Exposed aromatic rings, charged side chains and loop backbone lie side by side at this site on a plasmid stabilization system protein from Bacteroidota. A binder has to cover the nonpolar patches while offering partners to the polar groups that it takes away from water.

Target sequence: MSYKIKLLPIVHTDLRKAKKWYHEKSETLAQEFKIEVNKEIDYIGEYPEHYQRKYKELRQSLVTRFPYAIFYLVEEEQKQIIVFGVLHTRRNPEIIRERIKK

Starting minibinder, 92 residues: DELVRELAEQMRRFVRRVSRRITRQFKRAGGGELDEFAVVLIRSAAGKRAFDRLEALKKREGLSELQYFKIKTVVKELLNAIYDRLMDEVEQ

The two are predicted to dock like this:
């Protein structure tokens, strides 16, 4: 049973920036990055509980092959996942913490 | 689980070996130094080798999805730790 995935608007900006950066280096890397992010989001929808909480209720998954993390919350009552960020693992953790404060 | 621990350790040894070999290749091509793009390529290449090997292990051992997830997490964390160390060296 798969949870519904919702991306906050700012996540589209996260993805656009990351894809642009890789595209400037290699079209192949940009395509592989997109594929691996999508695979990880699908995995999160299938197994939302496999990744542990990292900060309050926020969970962190790691993208395969790329140093990016996907940050999300599980809304169990609605059977949905809210993605708050797709960020390089070396980015300041305050970026994602500020996003969930509102 | 004893099998998960054993296979995770096998994967750690593999990831370290492959990463060192690929890093050496990039350093030789770059005159003994690395730049940020080289570290990105090292991470990508090492990850592909590690993930391909882990997929083969999953099939050979008949791993459950949870067993596979645990070992894959160990691999991802190690690859990221190696990447971080190399990036720290580049930024130094």
């Amino acid at each position: 049973m798969s949870y519904k995935i919702k991306l906050l608007p700012i996540v589209h900006t996260d993805l656009r920036k990351a894809k642009k950066w890789y595209h400037e280096k290699s079209e192949t890397l940009a395509q592989e990055f997109k594929i691996e992010v999508n695979k990880e989001i699908d995995y999160i929808g299938e197994y939302p509980e496999h990744y542990q909480r990292k900060y309050k209720e926020l969970r962190q998954s790691l993208v395969t092959r790329f140093p990016y993390a996907i940050f999300y919350l599980v809304e169990e009552e609605q059977k949905q996942i809210i993605v708050f960020g797709v960020l390089h693992t070396r980015r300041n953790p305050e970026i994602i913490r500020e996003r969930i404060k509102k | 689980d004893e099998l998960v621990r054993e296979l995770a350790e096998q994967m750690r040894r593999f990831v370290r070996r492959v990463s060192r070999r690929i890093t050496r290749q990039f350093k030789r091509a770059g005159g003994g130094e690395l730049d940020e793009f080289a570290v990105v390529l090292i991470r990508s290449a090492a990850g592909k080798r590690a993930f391909d090997r882990l997929e083969a292990l999953k099939k050979r051992e008949g791993l459950s999805e949870l067993q596979y997830f645990k070992i894959k997490t160990v691999v991802k964390e190690l690859l990221n730790a190696i990447y971080d160390r190399l990036m720290d060296e580049v930024e130094q």

Every structure and outcome described here was computed, and none was measured.

The starting binder met the target with its second and third helices. From helix 2, F37 and V40 rested on the target's K25 and W21, while R43 reached the loop carrying target R65 and F66. Helix 3 ran from F69, among the target's Y43, H50 and Y51, to the acidic D84, D88 and E91, which formed salt bridges with target R90. This was the first working design, and each candidate was made from, and compared with, the working design of the moment.

The first candidate, K48R, left predicted binding about the same. The binder's lysine on helix 2 had only grazed target R65, and the arginine placed its positive charge near that same residue. It gained no complementary partner, though the like charges carried no evident cost. K48 was retained.

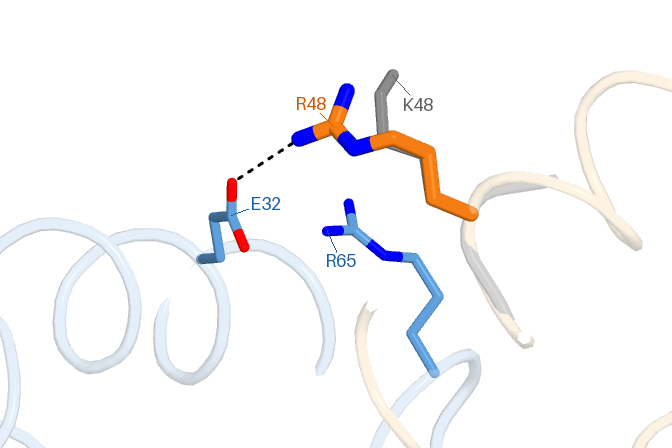
K48R beside target E32 and R65, with the old side chain in gray, the new one in orange and target residues in blue. Dashes in these pictures mark polar contacts in a single prediction; the discussion ignores those that don't recur across predictions.

F37L, also on helix 2, ranked level with the working design and was set aside. Leucine lay against target K25 as phenylalanine had. The hydrocarbon stem of a lysine can support either kind of nonpolar side chain, so the ring appeared dispensable.

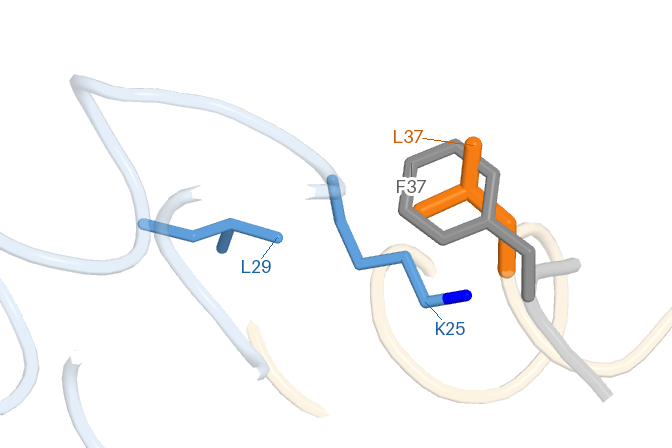
F37L with target K25 and L29.

On helix 3, M87Y was predicted to bind worse. Both side chains leaned on target R90, but with tyrosine present, binder Y83 lost its contact with that arginine and the backbone of binder D84 lost its hydrogen bond to it. A rigid ring may have disturbed an arrangement that flexible methionine accommodated.

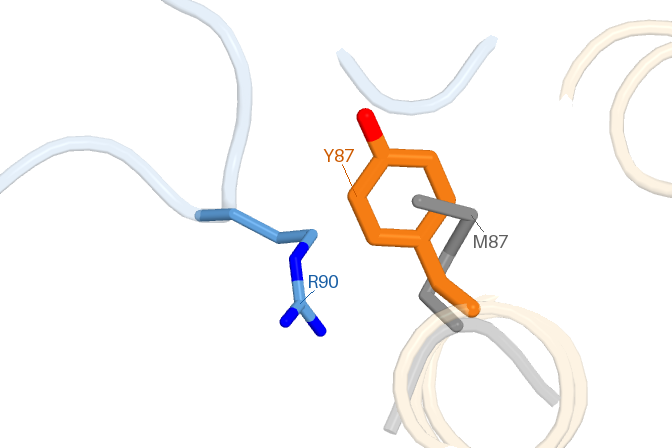
M87Y with target R90.

The mutation F37Y made no appreciable difference to the prediction. Tyrosine preserved the contact with target K25 and added a hydrogen bond to its backbone. Such a bond may do little more than replace one to water, and the working design stayed as it was.

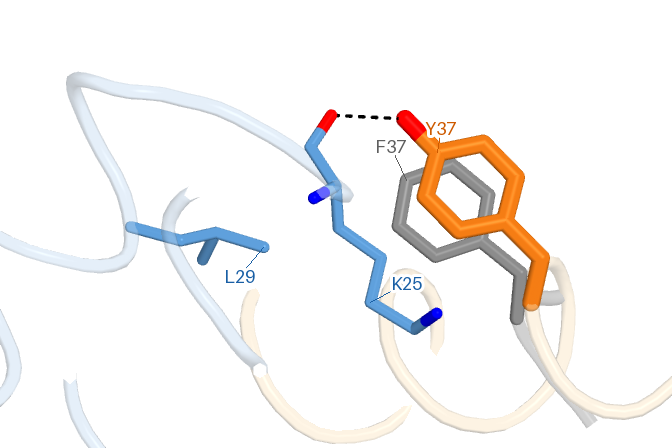
F37Y alongside target K25 and L29.

N80L brought a predicted gain. The asparagine on helix 3 had only skimmed the target's L62, F66, P67 and T89, whereas leucine settled against L62, P67 and T89. Binder R43 also picked up a hydrogen bond to the backbone of target F66 and a contact with P67. This largely nonpolar patch probably suited a branched hydrocarbon better than an amide, which is costly to bury without polar partners. L80 entered the working design.

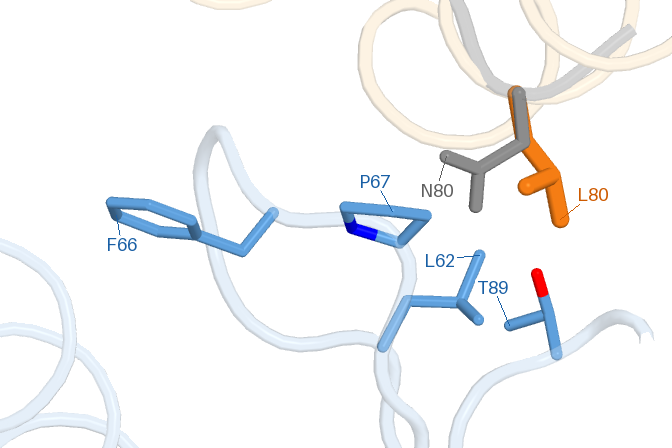
N80L among target L62, F66, P67 and T89.

With Y83W, the model made the binder far less likely to bind. Tryptophan still touched the target's P67, H88 and R90, but tyrosine's hydrogen bond to H88 disappeared, as did one between binder K72 and target T64. Covering the same residues was apparently insufficient, perhaps because the larger indole could not reproduce the fit of the phenol and its hydroxyl.

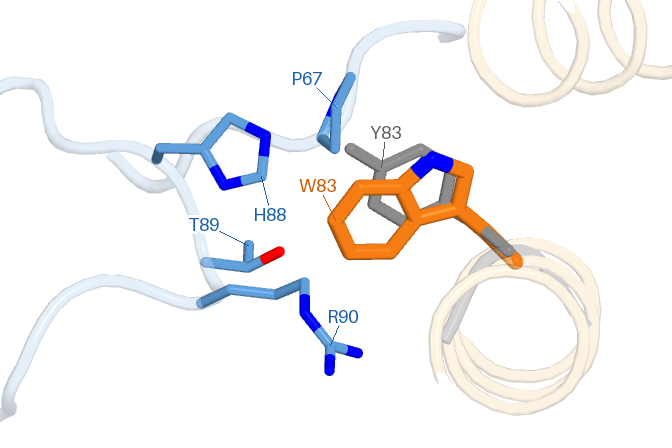
Y83W with target P67, H88, T89 and R90.

F69Y was predicted to weaken binding. Phenylalanine had nestled among the target's Y43, H50 and Y51, while tyrosine kept only Y43, and binder L80 lost touch with target P67. The added hydroxyl may have kept the ring from seating fully in this aromatic cluster.

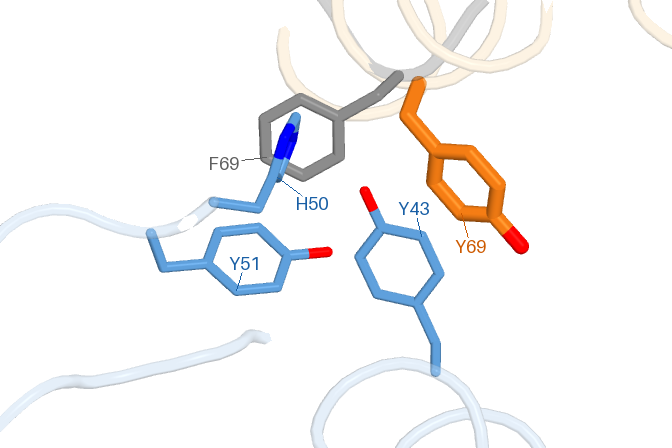
F69Y next to target Y43, H50 and Y51.

The candidate carrying K76Q ranked higher. Glutamine gave up the lysine's salt bridge to target E40, but preserved its hydrogen bonds to target Y51 and the L62 backbone, stayed against L62 and T64, and added a hydrogen bond to T64. An amide can both donate and accept, which may suit these neutral polar groups better than a charged amine.

Contacts shifted on helix 2 as well. Binder E36 met target W21, binder L41 met target L29, and binder R43 exchanged a bond to the target backbone at R65 for one at V63. Contacts from binder R43 to target P67 and binder F51 to target R65 were lost. Q76 was carried forward with L80.

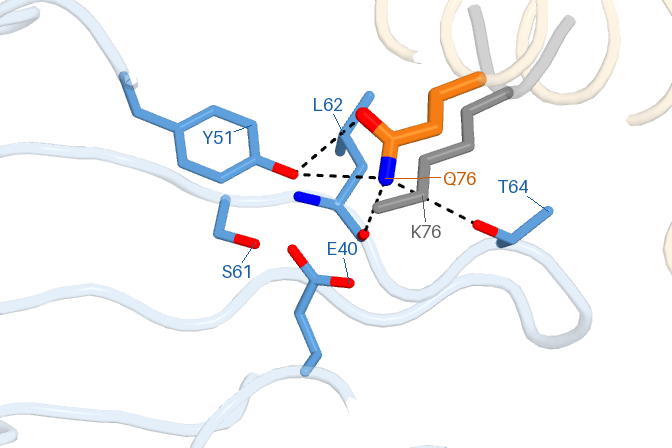
K76Q surrounded by target E40, Y51, S61, L62 and T64.

R43I produced neither a predicted gain nor a loss. Arginine had hydrogen-bonded to the target backbone at V63, T64 and F66, whereas isoleucine merely brushed R65. Binder S44 and Q76 also lost hydrogen bonds, to target R65 and Y51 respectively, while binder L80 regained target P67. The contacts do not explain why these losses cost so little. R43 remained.

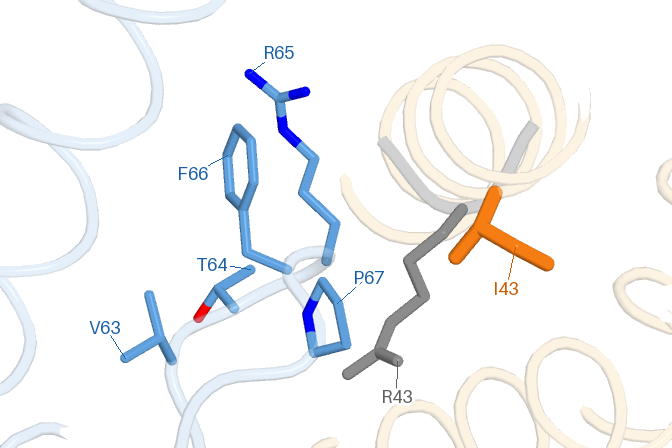
R43I along the target loop from V63 to P67.

Tried on the updated working design, K48R again ranked about the same and was not adopted. The lysine by now rested against target R65, and arginine did likewise while bringing the like charges close. Either long, basic side chain seemed acceptable here.

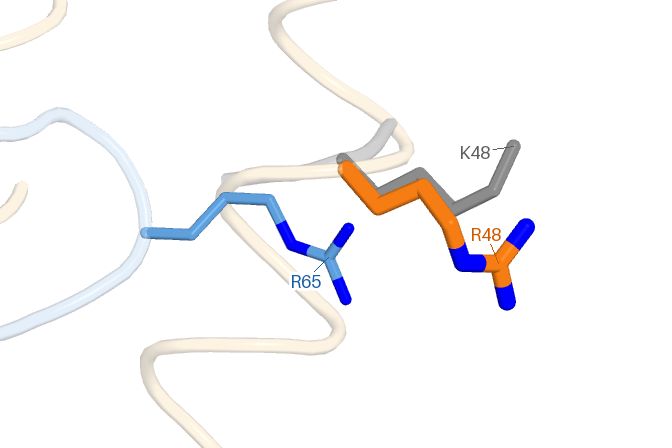
K48R with target R65.

Y83L caused a large predicted loss. Leucine reached only target P67, giving up the contacts with H88 and R90 and the hydrogen bond to H88. Bonds from binder R43 to the target's V63 backbone and from binder Q76 to target T64 also went. Together with the tryptophan result, this suggested that the position depended on tyrosine's particular combination of reach, ring shape and hydroxyl.

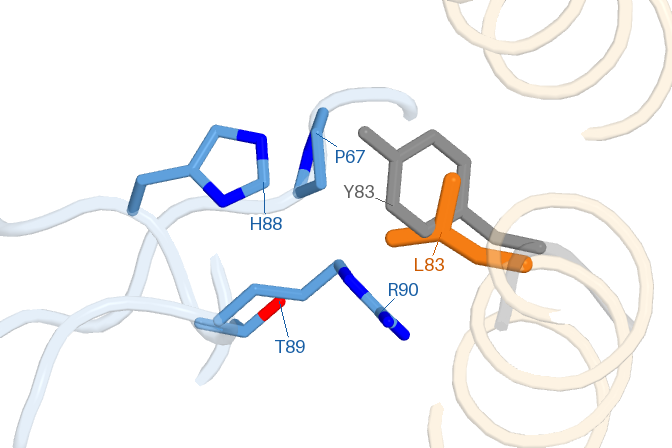
Y83L facing target P67, H88, T89 and R90.

The charge reversal K48E was predicted to bind worse. Glutamate lay against target R65, as lysine had, but formed no salt bridge with it. The contacts offer no clear cause for the loss, although they do show that neighboring opposite charges need not pair.

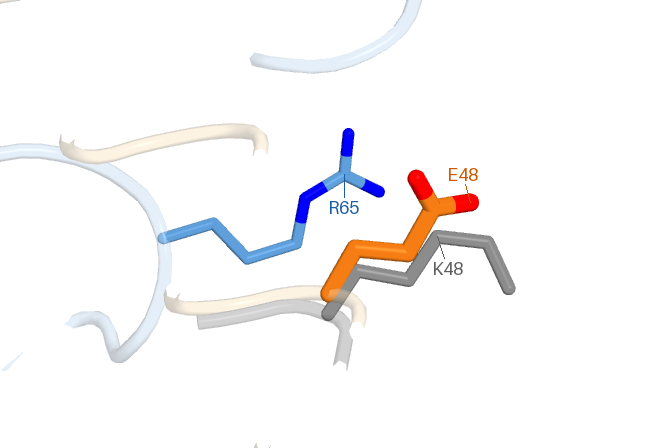
K48E beside target R65.

Q76R ranked far lower than the working design. Arginine restored the salt bridge to target E40 and kept hydrogen bonds to Y51 and the L62 backbone, but lost both the contact and the bond with T64. Binder R43 let go of the target backbone at V63 and T64, and binder L41 left target L29. Lysine and arginine had each paired with E40 and each ranked below glutamine, so a compact amide that bonded to T64 probably mattered more than the charge pair.

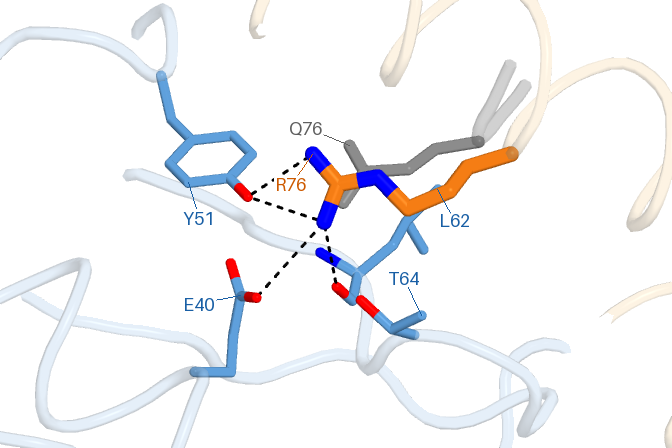
Q76R with target E40, Y51, L62 and T64.

F37L, now made in the presence of L80 and Q76, was predicted to strengthen binding. Phenylalanine had been touching target K25 and L29, while leucine touched only K25, and binder V40 lost its contact with target W21. These changes do not account for the gain. The same mutation had been neutral in the starting design, a sign that its effect depended on the rest of the interface. L37 joined the working design.

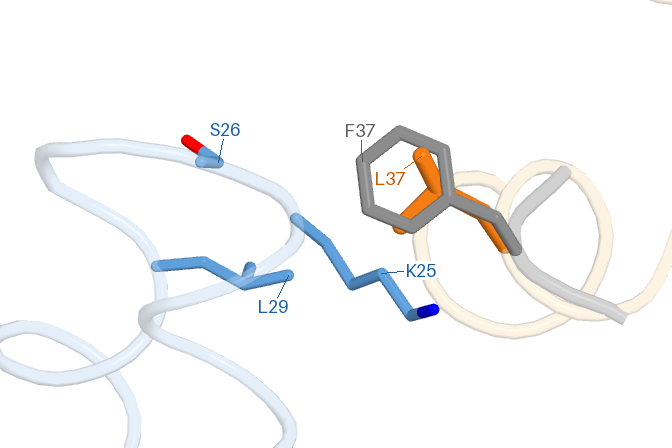
F37L near target K25, S26 and L29.

A candidate combining F51M and Y68E was more likely to bind, by the model. On helix 2, F51 had by then been making only a glancing contact with target K39, and methionine instead lay against T64. On helix 3, Y68 had scarcely reached target Y43, and glutamate found no lasting partner. Binder L66 also gained a contact with target H50. Methionine's flexibility may have improved the fit, but neither mutation was tested alone, so the credit cannot be assigned. Both were kept.

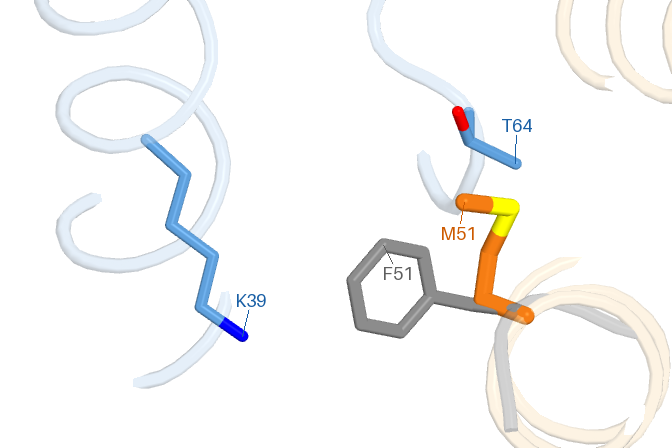
F51M with target K39 and T64.

L80W gave a predicted loss. Leucine had spanned the target's L62 and T89, while tryptophan retained only T89. Since asparagine had also ranked below leucine, this patch appeared to favor a nonpolar side chain of moderate size.

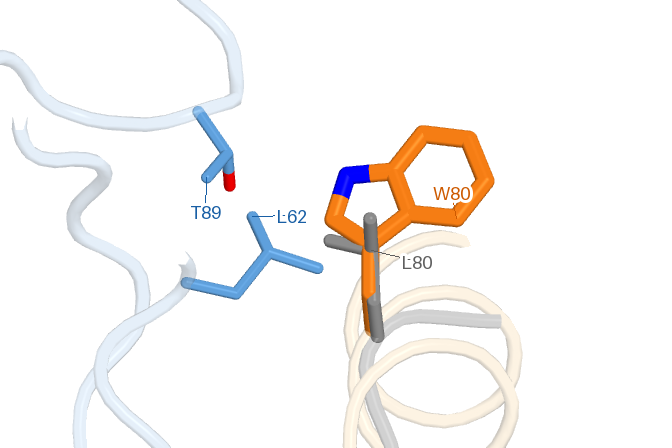
L80W alongside target L62 and T89.

When F69Y was repeated in this background, it again ranked lower. This time tyrosine maintained the contacts with target Y43, H50 and Y51 and even hydrogen-bonded to the H50 backbone, but binder Q76 lost its bond to Y51. In both backgrounds the hydroxyl came with a lost contact elsewhere, suggesting that it was hard to accommodate without disturbing helix 3.

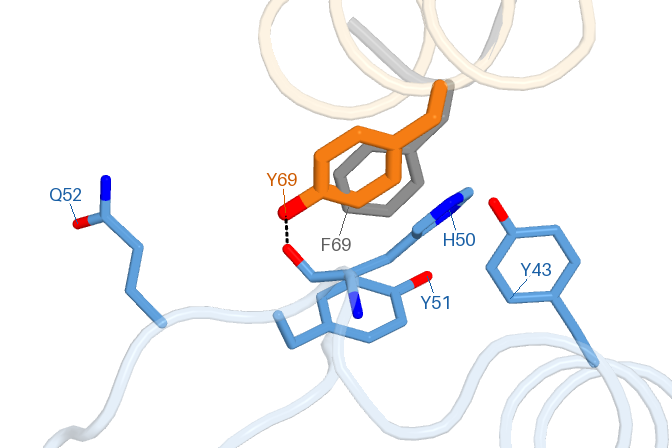
F69Y among target Y43, H50, Y51 and Q52.

Together, S44D and G47D were predicted to weaken binding sharply. Binder S44 had held target R65 through both backbone and side-chain hydrogen bonds. D44 replaced these with a salt bridge to R65, but also sat near the negative charge of target E32. D47 touched R65 and bonded to its backbone, where glycine had hardly made contact.

Elsewhere, binder V40 traded target F66 for W21, binder K72 gained a bond to target T64, and binder L41 and R43 lost their links to target L29 and V63. Charge repulsion and the loss of serine's bonds are plausible causes, although the effects of the two mutations cannot be separated.

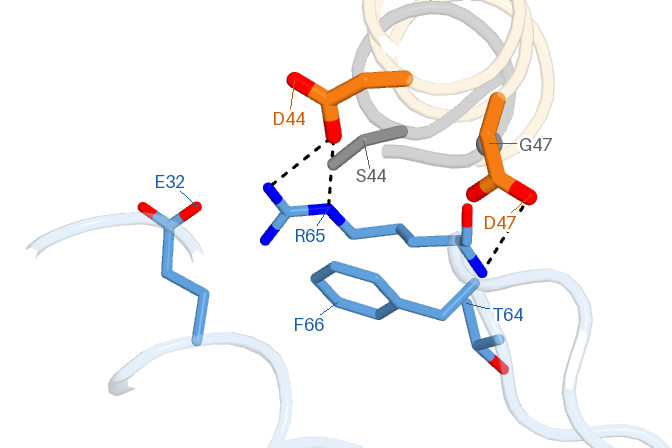
S44D and G47D with target E32, T64, R65 and F66.

E36F left the binder less likely to bind, by the model. Glutamate had rested against target W21, whereas phenylalanine found no stable contact with the target. Binder V40 also lost target F66, and binder L80 lost target L62. A nearby tryptophan did not guarantee aromatic stacking, perhaps because the rigid ring could not reach it at a suitable angle.

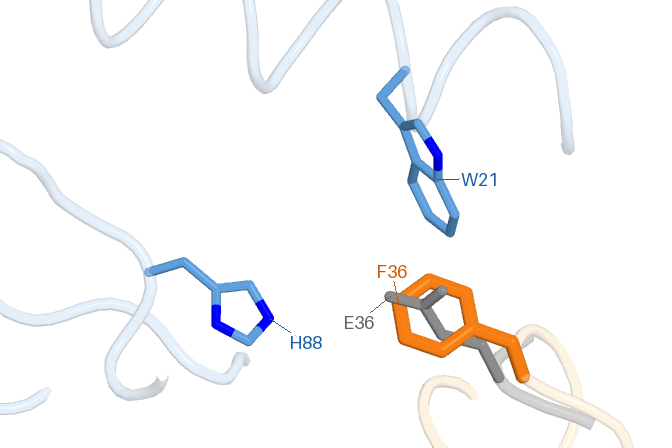
E36F with target W21 and H88.

The best design overall was the one completed by F51M and Y68E, which also carried F37L, K76Q and N80L. It was predicted to bind far better than the start, and its interface was modelled with confidence.

Final sequence: DELVRELAEQMRRFVRRVSRRITRQFKRAGGGELDELAVVLIRSAAGKRAMDRLEALKKREGLSELQEFKIKTVVQELLLAIYDRLMDEVEQ

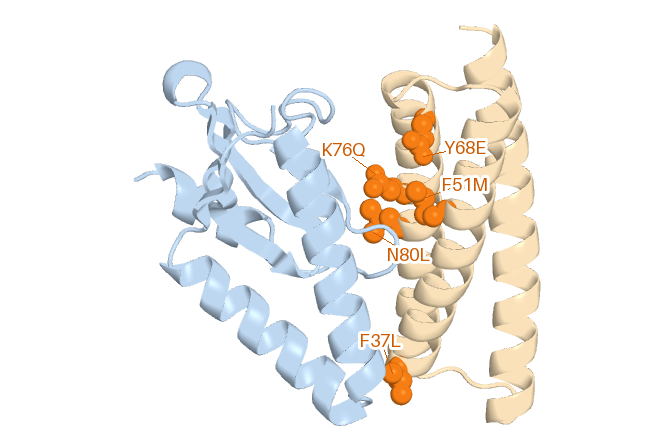
The whole final complex, with the target in pale blue, the binder in pale orange and side chains that differ from the start as orange spheres.

For this target, the predictions favored a closely fitted helix 3 on the binder. They preferred phenylalanine at 69 for the target's Y43, H50 and Y51; glutamine at 76 to bond with Y51, T64 and the L62 backbone; a medium-sized nonpolar residue, leucine, at 80 against L62 and T89; and tyrosine at 83 to cover P67 and R90 while bonding to H88. Methionine was preferred to tyrosine at 87. Binder D84, D88 and E91 paired with target R90 in both the starting and final designs, but were never varied.

On helix 2, the predictions favored glutamate at 36, leucine at 37 once L80 and Q76 were present, a basic residue at 48, and keeping S44 and G47 beside target R65. M51 was supported only in combination with E68, and position 43 tolerated isoleucine. They disfavored tryptophan at 80 or 83, leucine at 83, a hydroxyl at 69, positive charge at 76, phenylalanine at 36, glutamate at 48 and paired aspartates at 44 and 47. An added salt bridge or hydrogen bond was, by itself, a poor guide to predicted binding.